# A nanobody against Moraxella canis Rhs, one side chain at a time

The starting design is a 124-residue nanobody modelled against the type IV secretion protein Rhs from Moraxella canis. Its CDR2 loop lies across a mostly helical patch of the target, with CDR3 alongside and CDR1 reaching toward the target's N-terminal stretch.

Target sequence, possibly a single domain of the protein: MVTPSYAFSCTEYKTFVSNKTGKEAAKDAPSWVKQAGHKPCKNPNKSGNQFAKRILDAKYGAGNWKTGPGTEHNQIKKYGDRAFK

Starting nanobody: QVQLQESGGGLVQAGDSLRLSCAASGRTDSVKTMGWFRQAPGKEREFVAGIHLEFGFTHYADFVKGRFTISRDNVKNTVYLQMNSLKPEDTAVYYCAARRLSGPYWRESEVDYWGQGTQVTVSS

Computed backbone of the complex, before any changes:
């Protein structure tokens, strides 16, 4: 019997893509995300938006970060959607 | 229903180290952060350290001053508190705590689940 994990149950993480779009999104992503090696989950599949919300909630707390152009949310969302598969 | 079981407490001398463990069981899928509070005799329970289980962000009370380190093992559903350079002032019951909230600032009122506590006694 598998004991439930207290962390979310990701069995496989997405891998970095080195095409032009992925490289540009990675260039714009916050350093603290990249340096820690955080990546969106592949199984179960998580969108860049789901990834961004979870990591920003973890760093700042719910309600303590903003959405929209020029925000870390938008940068991390694009990173998760475009720099990984 | 989440159950938290602490271990690793005991009697040590000033300058010694101890490692506390807290194993989580039950319906743990909603638990986002785990950490430690402590309560010395005649004092209010105070935050010690916390860790985000998915991303590993940590936060420490100021009195820790780099002496304690929190870590996690998600395979075992366990968090650890490595306590180095212990002082008599660290004598307290240490409680494991779990929250369904993210974020770095811990309030006692935000804790959803508590352990029963483990005694740490530091003699001079």
């Amino acid at each position: 019997m598998v004991t439930p994990s207290y962390a979310f149950s990701c069995t496989e993480y997405k891998t970095f893509v080195s095409n032009k779009t992925g490289k540009e999104a990675a260039k714009d992503a916050p350093s603290w995300v990249k340096q820690a090696g955080h990546k969106p989950c592949k199984n179960p599949n998580k969108s860049g938006n789901q990834f961004a919300k979870r990591i920003l909630d973890a760093k700042y707390g719910a309600g303590n970060w903003k959405t929209g152009p020029g925000t870390e949310h938008n940068q991390i969302k694009k990173y998760g959607d475009r720099a990984f598969k | 229903q989440v159950q938290l079981q602490e271990s690793g407490g005991g009697l040590v001398q000033a300058g010694d180290s101890l490692r506390l463990s807290c194993a989580a069981s039950g319906r743990t899928d909603s638990v986002k952060t785990m950490g430690w509070f402590r309560q010395a005799p005649g004092k209010e329970r105070e935050f010690v350290a916390g860790i985000h289980l998915e991303f590993g962000f940590t936060h420490y009370a100021d009195f820790v001053k780099g002496r304690f380190t929190i870590s996690r093992d998600n395979v075992k559903n366990t968090v650890y508190l490595q306590m180095n350079s212990l002082k008599p002032e660290d004598t307290a019951v240490y409680y494991c705590a779990a929250r369904r909230l993210s974020g770095p600032y811990w309030r006692e009122s935000e804790v959803d689940y508590w352990g029963q506590g483990t005694q740490v006694t530091v003699s001079s």

Residues are numbered sequentially along each chain, not by an antibody scheme. In CDR2, the binder's F55 rests against target H38, R54, I55 and A58, while its F57 meets target W32, I55, A58 and K59. Binder H52 also touches target A58, and binder E54 forms a salt bridge with target R54 while leaning on target F8.

In CDR3, S102 and P104 contact the target's D57 and Y60, respectively. T28 in CDR1 hydrogen-bonds to the backbone of target S5 and Y6, and framework residue N77 lies against that same tyrosine.

Every structure and binding outcome here is a computer model's prediction, with nothing measured in the lab. Each mutant is compared with the parent sequence, meaning the best design up to that point.

## CDR2 and the helical patch

The first mutant changes F to L at position 55, and predicted affinity decreases sharply. The phenylalanine sits between target H38, in a loop, and the helical R54, I55 and A58, but with leucine the model cannot place the nanobody reliably. Leucine is hydrophobic too, though smaller and without a flat face, so this sequence may depend on the surface the ring covers.

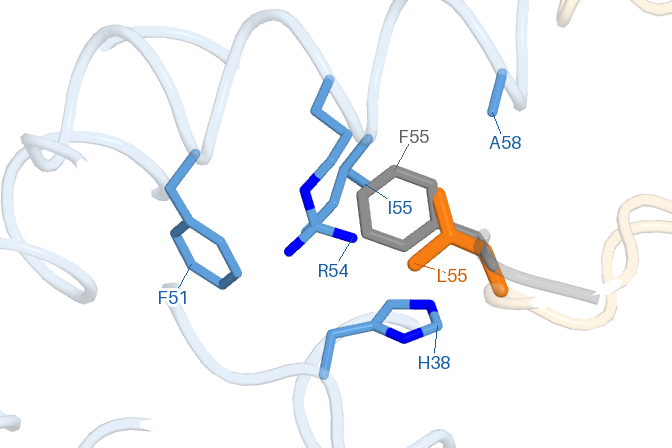
F to L at position 55, with the old side chain in gray, the new one in orange, and target H38, F51, R54, I55 and A58 in blue. These views use one predicted model apiece and draw its polar contacts as dashes; only those that persist from model to model count as bonds in the text.

Next door, E to T at position 54 underperforms in silico. Glutamate pairs its negative charge with target R54 and touches target F8, whereas threonine only grazes the arginine, and the nanobody shifts. A short, neutral side chain cannot make that salt bridge, which probably contributes to the loss.

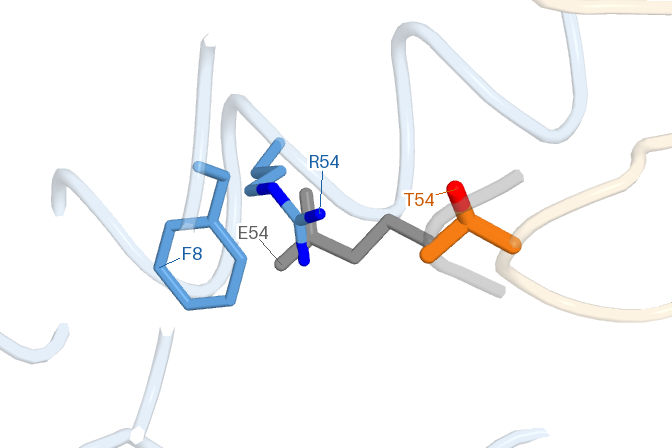
E to T at position 54, beside target F8 and R54.

Changing F to I at position 55 brings a large predicted loss. The ring's contacts with target H38, R54, I55 and A58 give way to an uncertain docking. Isoleucine branches close to the backbone and has less reach, suggesting that hydrophobicity alone is not enough here.

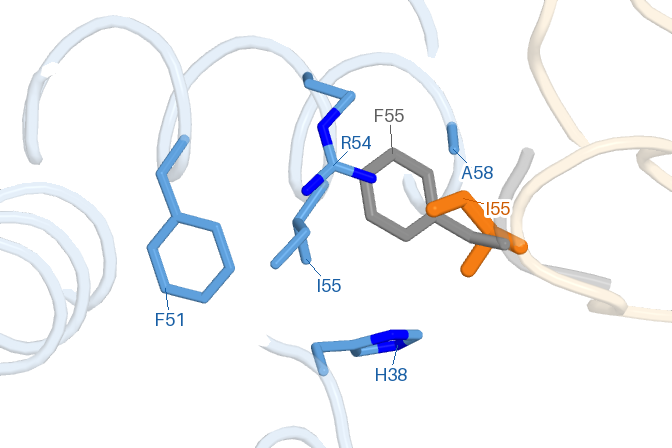
F to I at position 55, among target H38, F51, R54, I55 and A58.

With F to Q at position 55, predicted affinity falls steeply. No dependable binding arrangement emerges, so the glutamine's contacts are unknown. Its polar amide is costly to bury without hydrogen-bond partners, and may be a poor match for target I55 and A58, where the ring sits.

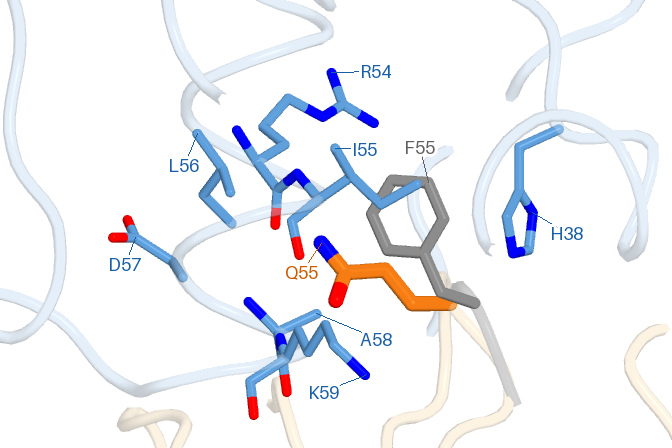
F to Q at position 55, overlaid on the parent's pose, with target H38 and R54 through K59.

At the other CDR2 phenylalanine, F to L at position 57 underperforms by a wide margin in silico. The original ring spans target W32, I55, A58 and K59, while the mutant has no trustworthy placement. Leucine may be too small to bridge the tryptophan and the neighboring helix surface.

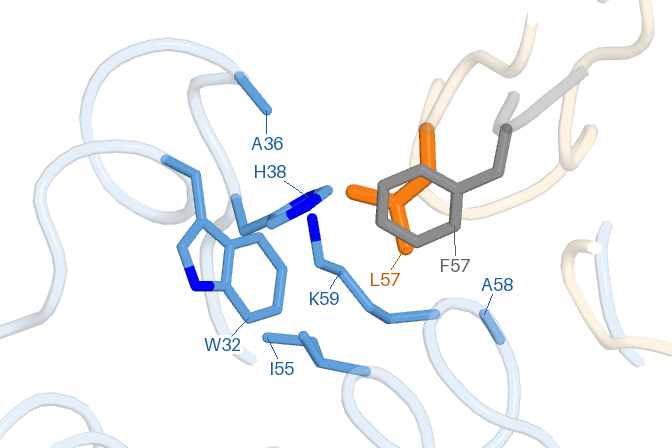
F to L at position 57, with target W32, A36, H38, I55, A58 and K59.

## CDR2 together with its neighboring loops

The next mutant combines S to V at position 30, F to L at position 55 and S to N at position 102, for a large predicted loss. In the parent sequence, S30 has no stable partner, F55 lies on the helical patch and S102 touches target D57. The mutant does not settle convincingly on the target. The leucine causes a similar loss alone, so little can be learned about the other mutations.

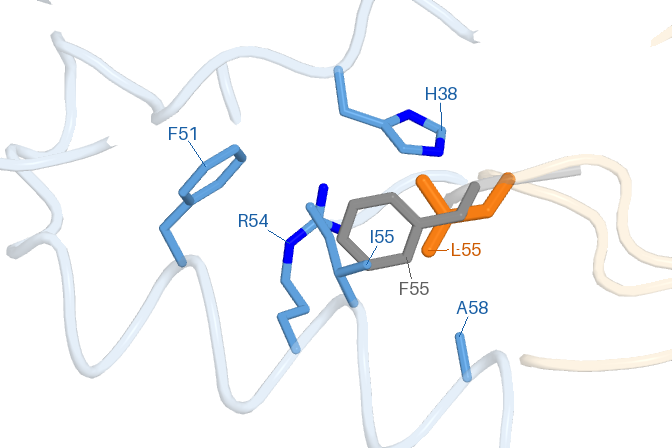
The F to L mutation at position 55 in this combination, with target H38, F51, R54, I55 and A58.

Together, T to S at position 28, L to K at position 53 and F to Y at position 55 greatly decrease predicted affinity. Beforehand, T28 bonds to the target backbone, L53 brushes target A7 and F55 sits by target H38; afterward, the docking is unreliable. Tyrosine keeps the ring but adds a hydroxyl, lysine adds a charge, and serine drops a methyl group. Any of these could be responsible.

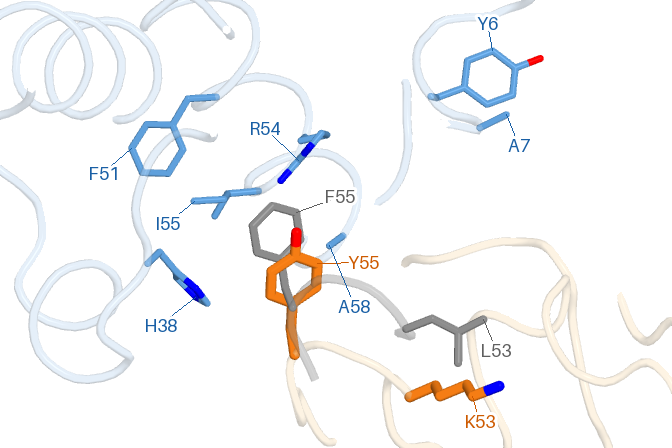
F to Y at position 55 and L to K at position 53, with target residues including Y6, A7, H38, R54 and I55.

A mutant carrying T to V at position 28, F to S at position 55 and F to M at position 57 strongly underperforms in silico. The model finds no convincing complex. Valine lacks the hydroxyl that threonine offers to target S5 and Y6, and both rings lying on target I55 and A58 are gone, though these effects cannot be separated. The starting design remains the parent sequence.

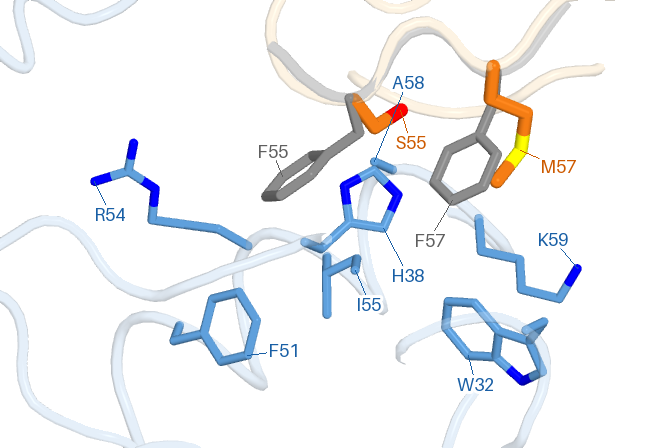
F to M at position 57 and F to S at position 55, overlaid on the parent's pose, with target residues including W32, H38, I55, A58 and K59.

## From the target's N-terminal stretch to its helical face

In CDR1, D to L at position 29 increases predicted affinity. Aspartate only skims target Y6, whereas leucine settles against target F8, a loop residue. Across the interface, binder P104 also picks up a contact with target K59. In this pose, a nonpolar side chain plausibly suits the aromatic neighborhood better than a charged one. This mutant becomes the parent sequence.

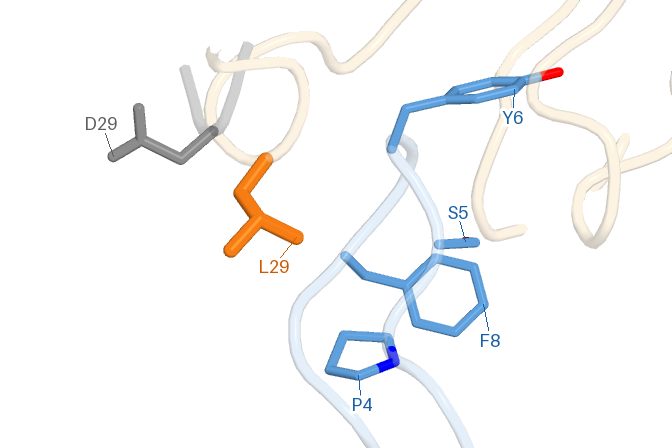
D to L at position 29, near target P4, S5, Y6 and F8.

On that background, F to L at position 55 produces a large predicted loss. The ring's contacts with target H38, R54, I55 and A58 are again replaced by a complex too uncertain to read. Leucine at binder position 29 evidently does not compensate.

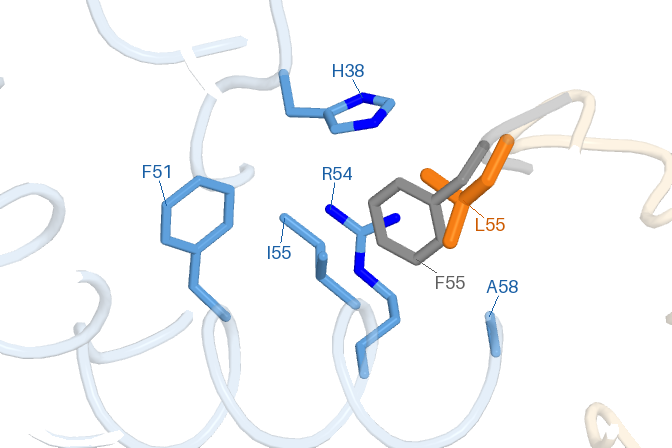
F to L at position 55 in the L29 nanobody, with target H38, F51, R54, I55 and A58.

Combining L to N at position 29, F to L at position 55 and P to L at position 104 outperforms the parent sequence in silico. The nanobody shifts, and its L55 now touches target H38, R54 and A58, with a backbone hydrogen bond to H38. Binder L104 trades proline's packing against target K59 and Y60 for a backbone-to-backbone hydrogen bond with K59. Binder T58 gains a backbone hydrogen bond to that lysine too, while binder F57 leaves it and picks up target A36 and H38.

Meanwhile, contacts with the N-terminal stretch fall away. Binder N29 has no lasting partner, binder E54 leaves target F8, and binder L53 leaves target A7.

Unlike proline, leucine has a backbone NH to donate and allows more flexibility, so the change at position 104 may permit a pose that accommodates L55. No mutant isolates that idea, and the gain belongs to the combination. All three mutations are carried forward.

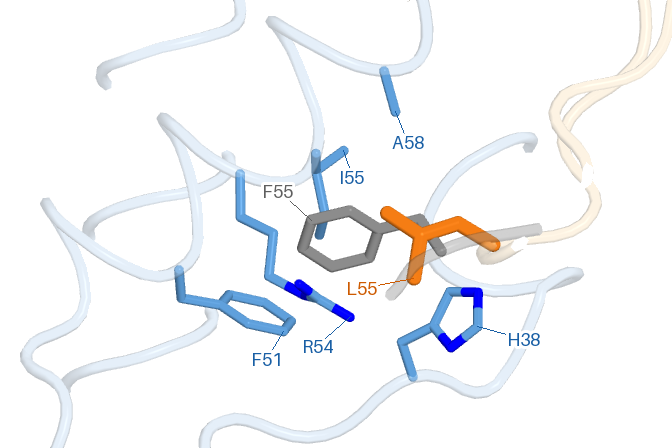
F to L at position 55 in the nanobody that also carries N29 and L104, with target H38, F51, R54, I55 and A58.

## CDR2 beside target A58 and K59

Mutating T to L at position 58 sharply decreases predicted affinity. The threonine makes a backbone hydrogen bond to target K59, and the leucine mutant cannot be docked with any certainty. That contact alone does not explain the result, though the small, branched threonine may help hold the local shape that the bond requires.

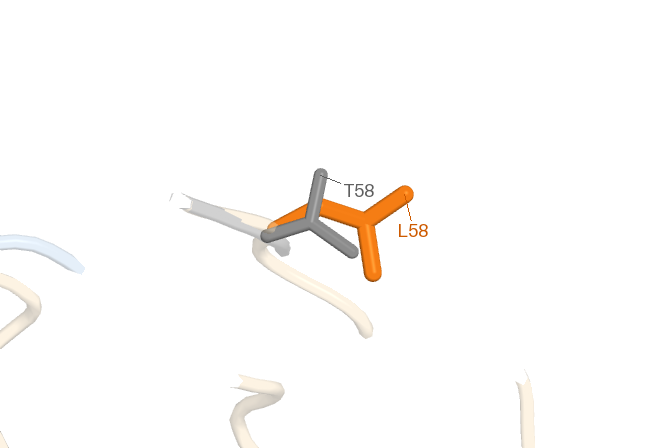
T to L at position 58, overlaid on the parent's pose, with no target residue near enough to be drawn.

H to I at position 52 gives a large predicted loss. Histidine lies against target A58, while isoleucine leaves the binding geometry unresolved. A flat ring may fit beside the small alanine where a branched side chain cannot, or it may support the shape of CDR2. The parent sequence keeps H52 and T58.

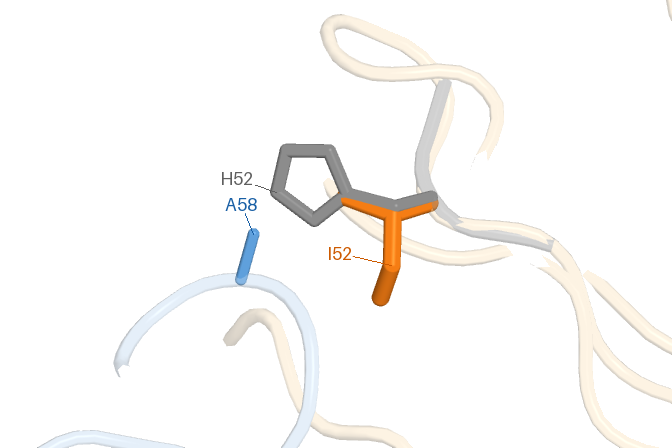
H to I at position 52, overlaid on the parent's pose, beside target A58.

## CDR3 at the end of the helix

With G to A at position 103, predicted affinity drops steeply. Glycine's backbone hydrogen-bonds to the backbone of target A58, and the alanine mutant has no reliable pose. Such a close approach may leave no room for a methyl group, or the loop may need backbone angles that glycine adopts most easily.

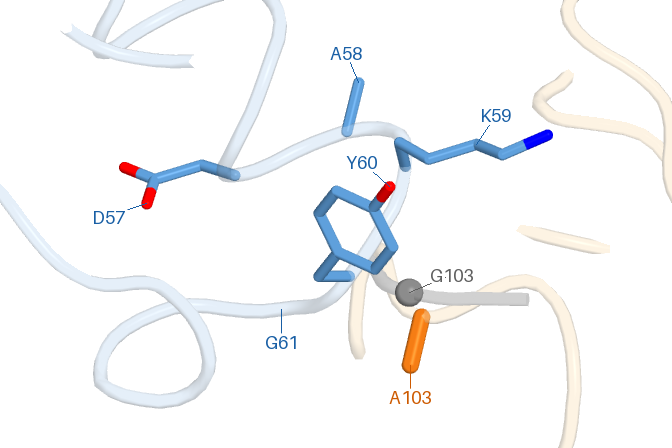
G to A at position 103, overlaid on the parent's pose, with target D57, A58, K59, Y60 and G61.

One residue earlier, S to N at position 102 yields a predicted gain. In the current pose serine touches target A58, and asparagine keeps that contact while also reaching target D57. Its longer polar side chain seems to suit this end of the helix, even though binder L55 loses touch with target A58. The mutation, seen earlier in a combination that underperforms, now joins the parent sequence.

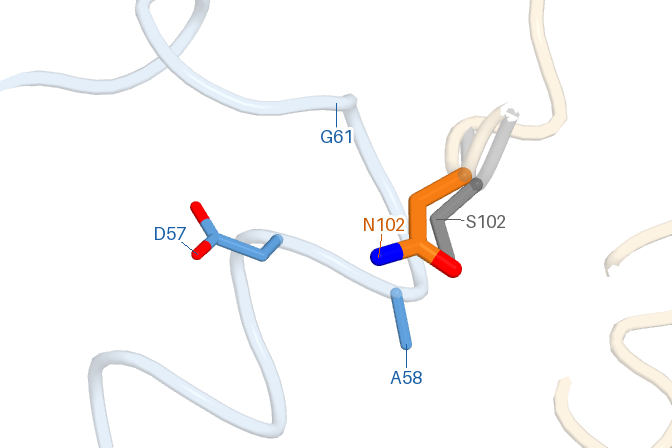
S to N at position 102, with target D57, A58 and G61.

Changing Y to G at position 105 underperforms in silico. Tyrosine rests against target Y60, whereas glycine makes no persistent contact. Binder L55 regains target A58, but that apparently does not offset the missing aromatic contact and a possibly floppier loop. The tyrosine stays.

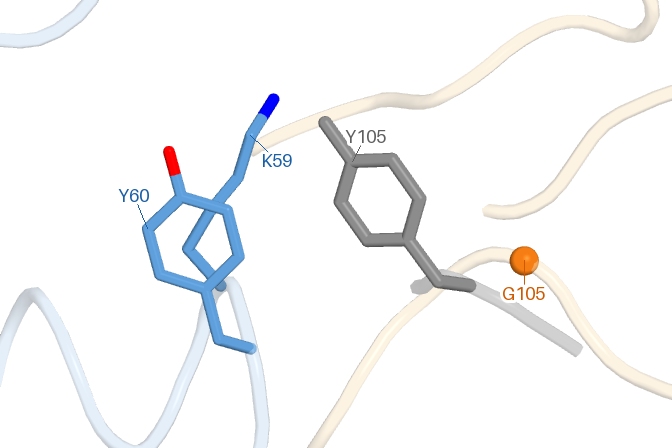
Y to G at position 105, beside target K59 and Y60.

## The assembled interface

The best design differs from the start by D to N at position 29, F to L at position 55, S to N at position 102 and P to L at position 104. It far outperforms the starting nanobody in silico, and its interface is modelled with confidence.

Final nanobody: QVQLQESGGGLVQAGDSLRLSCAASGRTNSVKTMGWFRQAPGKEREFVAGIHLELGFTHYADFVKGRFTISRDNVKNTVYLQMNSLKPEDTAVYYCAARRLNGLYWRESEVDYWGQGTQVTVSS

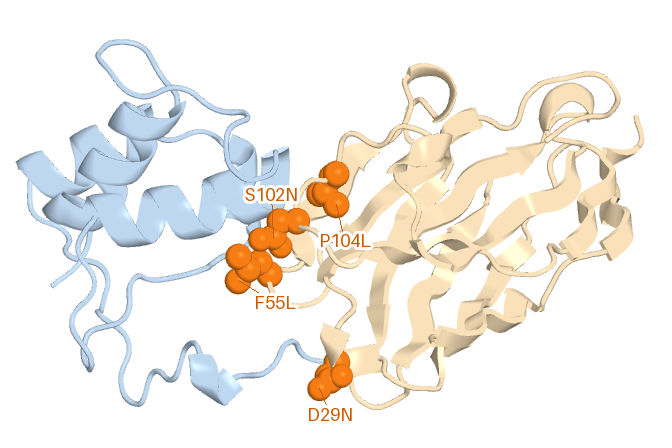
The whole final complex, with the target in pale blue, the binder in pale orange and the side chains that differ from the start as orange spheres.

## What this surface wants from a binder

The predictions favor CDR2 and CDR3 gathered around the target's helix from R54 to Y60, with CDR2 extending to target W32, A36 and H38. In CDR2, they favor an aromatic ring at position 57, an acidic side chain at 54 that reaches target R54, histidine at 52 against target A58, and threonine at 58. Binder position 55 depends on context: phenylalanine is preferred in the starting pose, and leucine does well only alongside N29 and L104.

In CDR3, the favored pattern is asparagine at 102 against target D57 and A58, glycine at 103 and leucine at 104 bonding backbone to backbone with target A58 and K59, and tyrosine at 105 against target Y60. A hydrophobic contact from CDR1 to target F8 appears to help the earlier pose, but the best design does without it.

The predictions argue against removing the salt bridge, stripping the rings from binder positions 52, 57 or 105, adding bulk at 58 or 103, or replacing F55 on its own. They also suggest that a mutation is worth retesting once the residues around the interface have changed.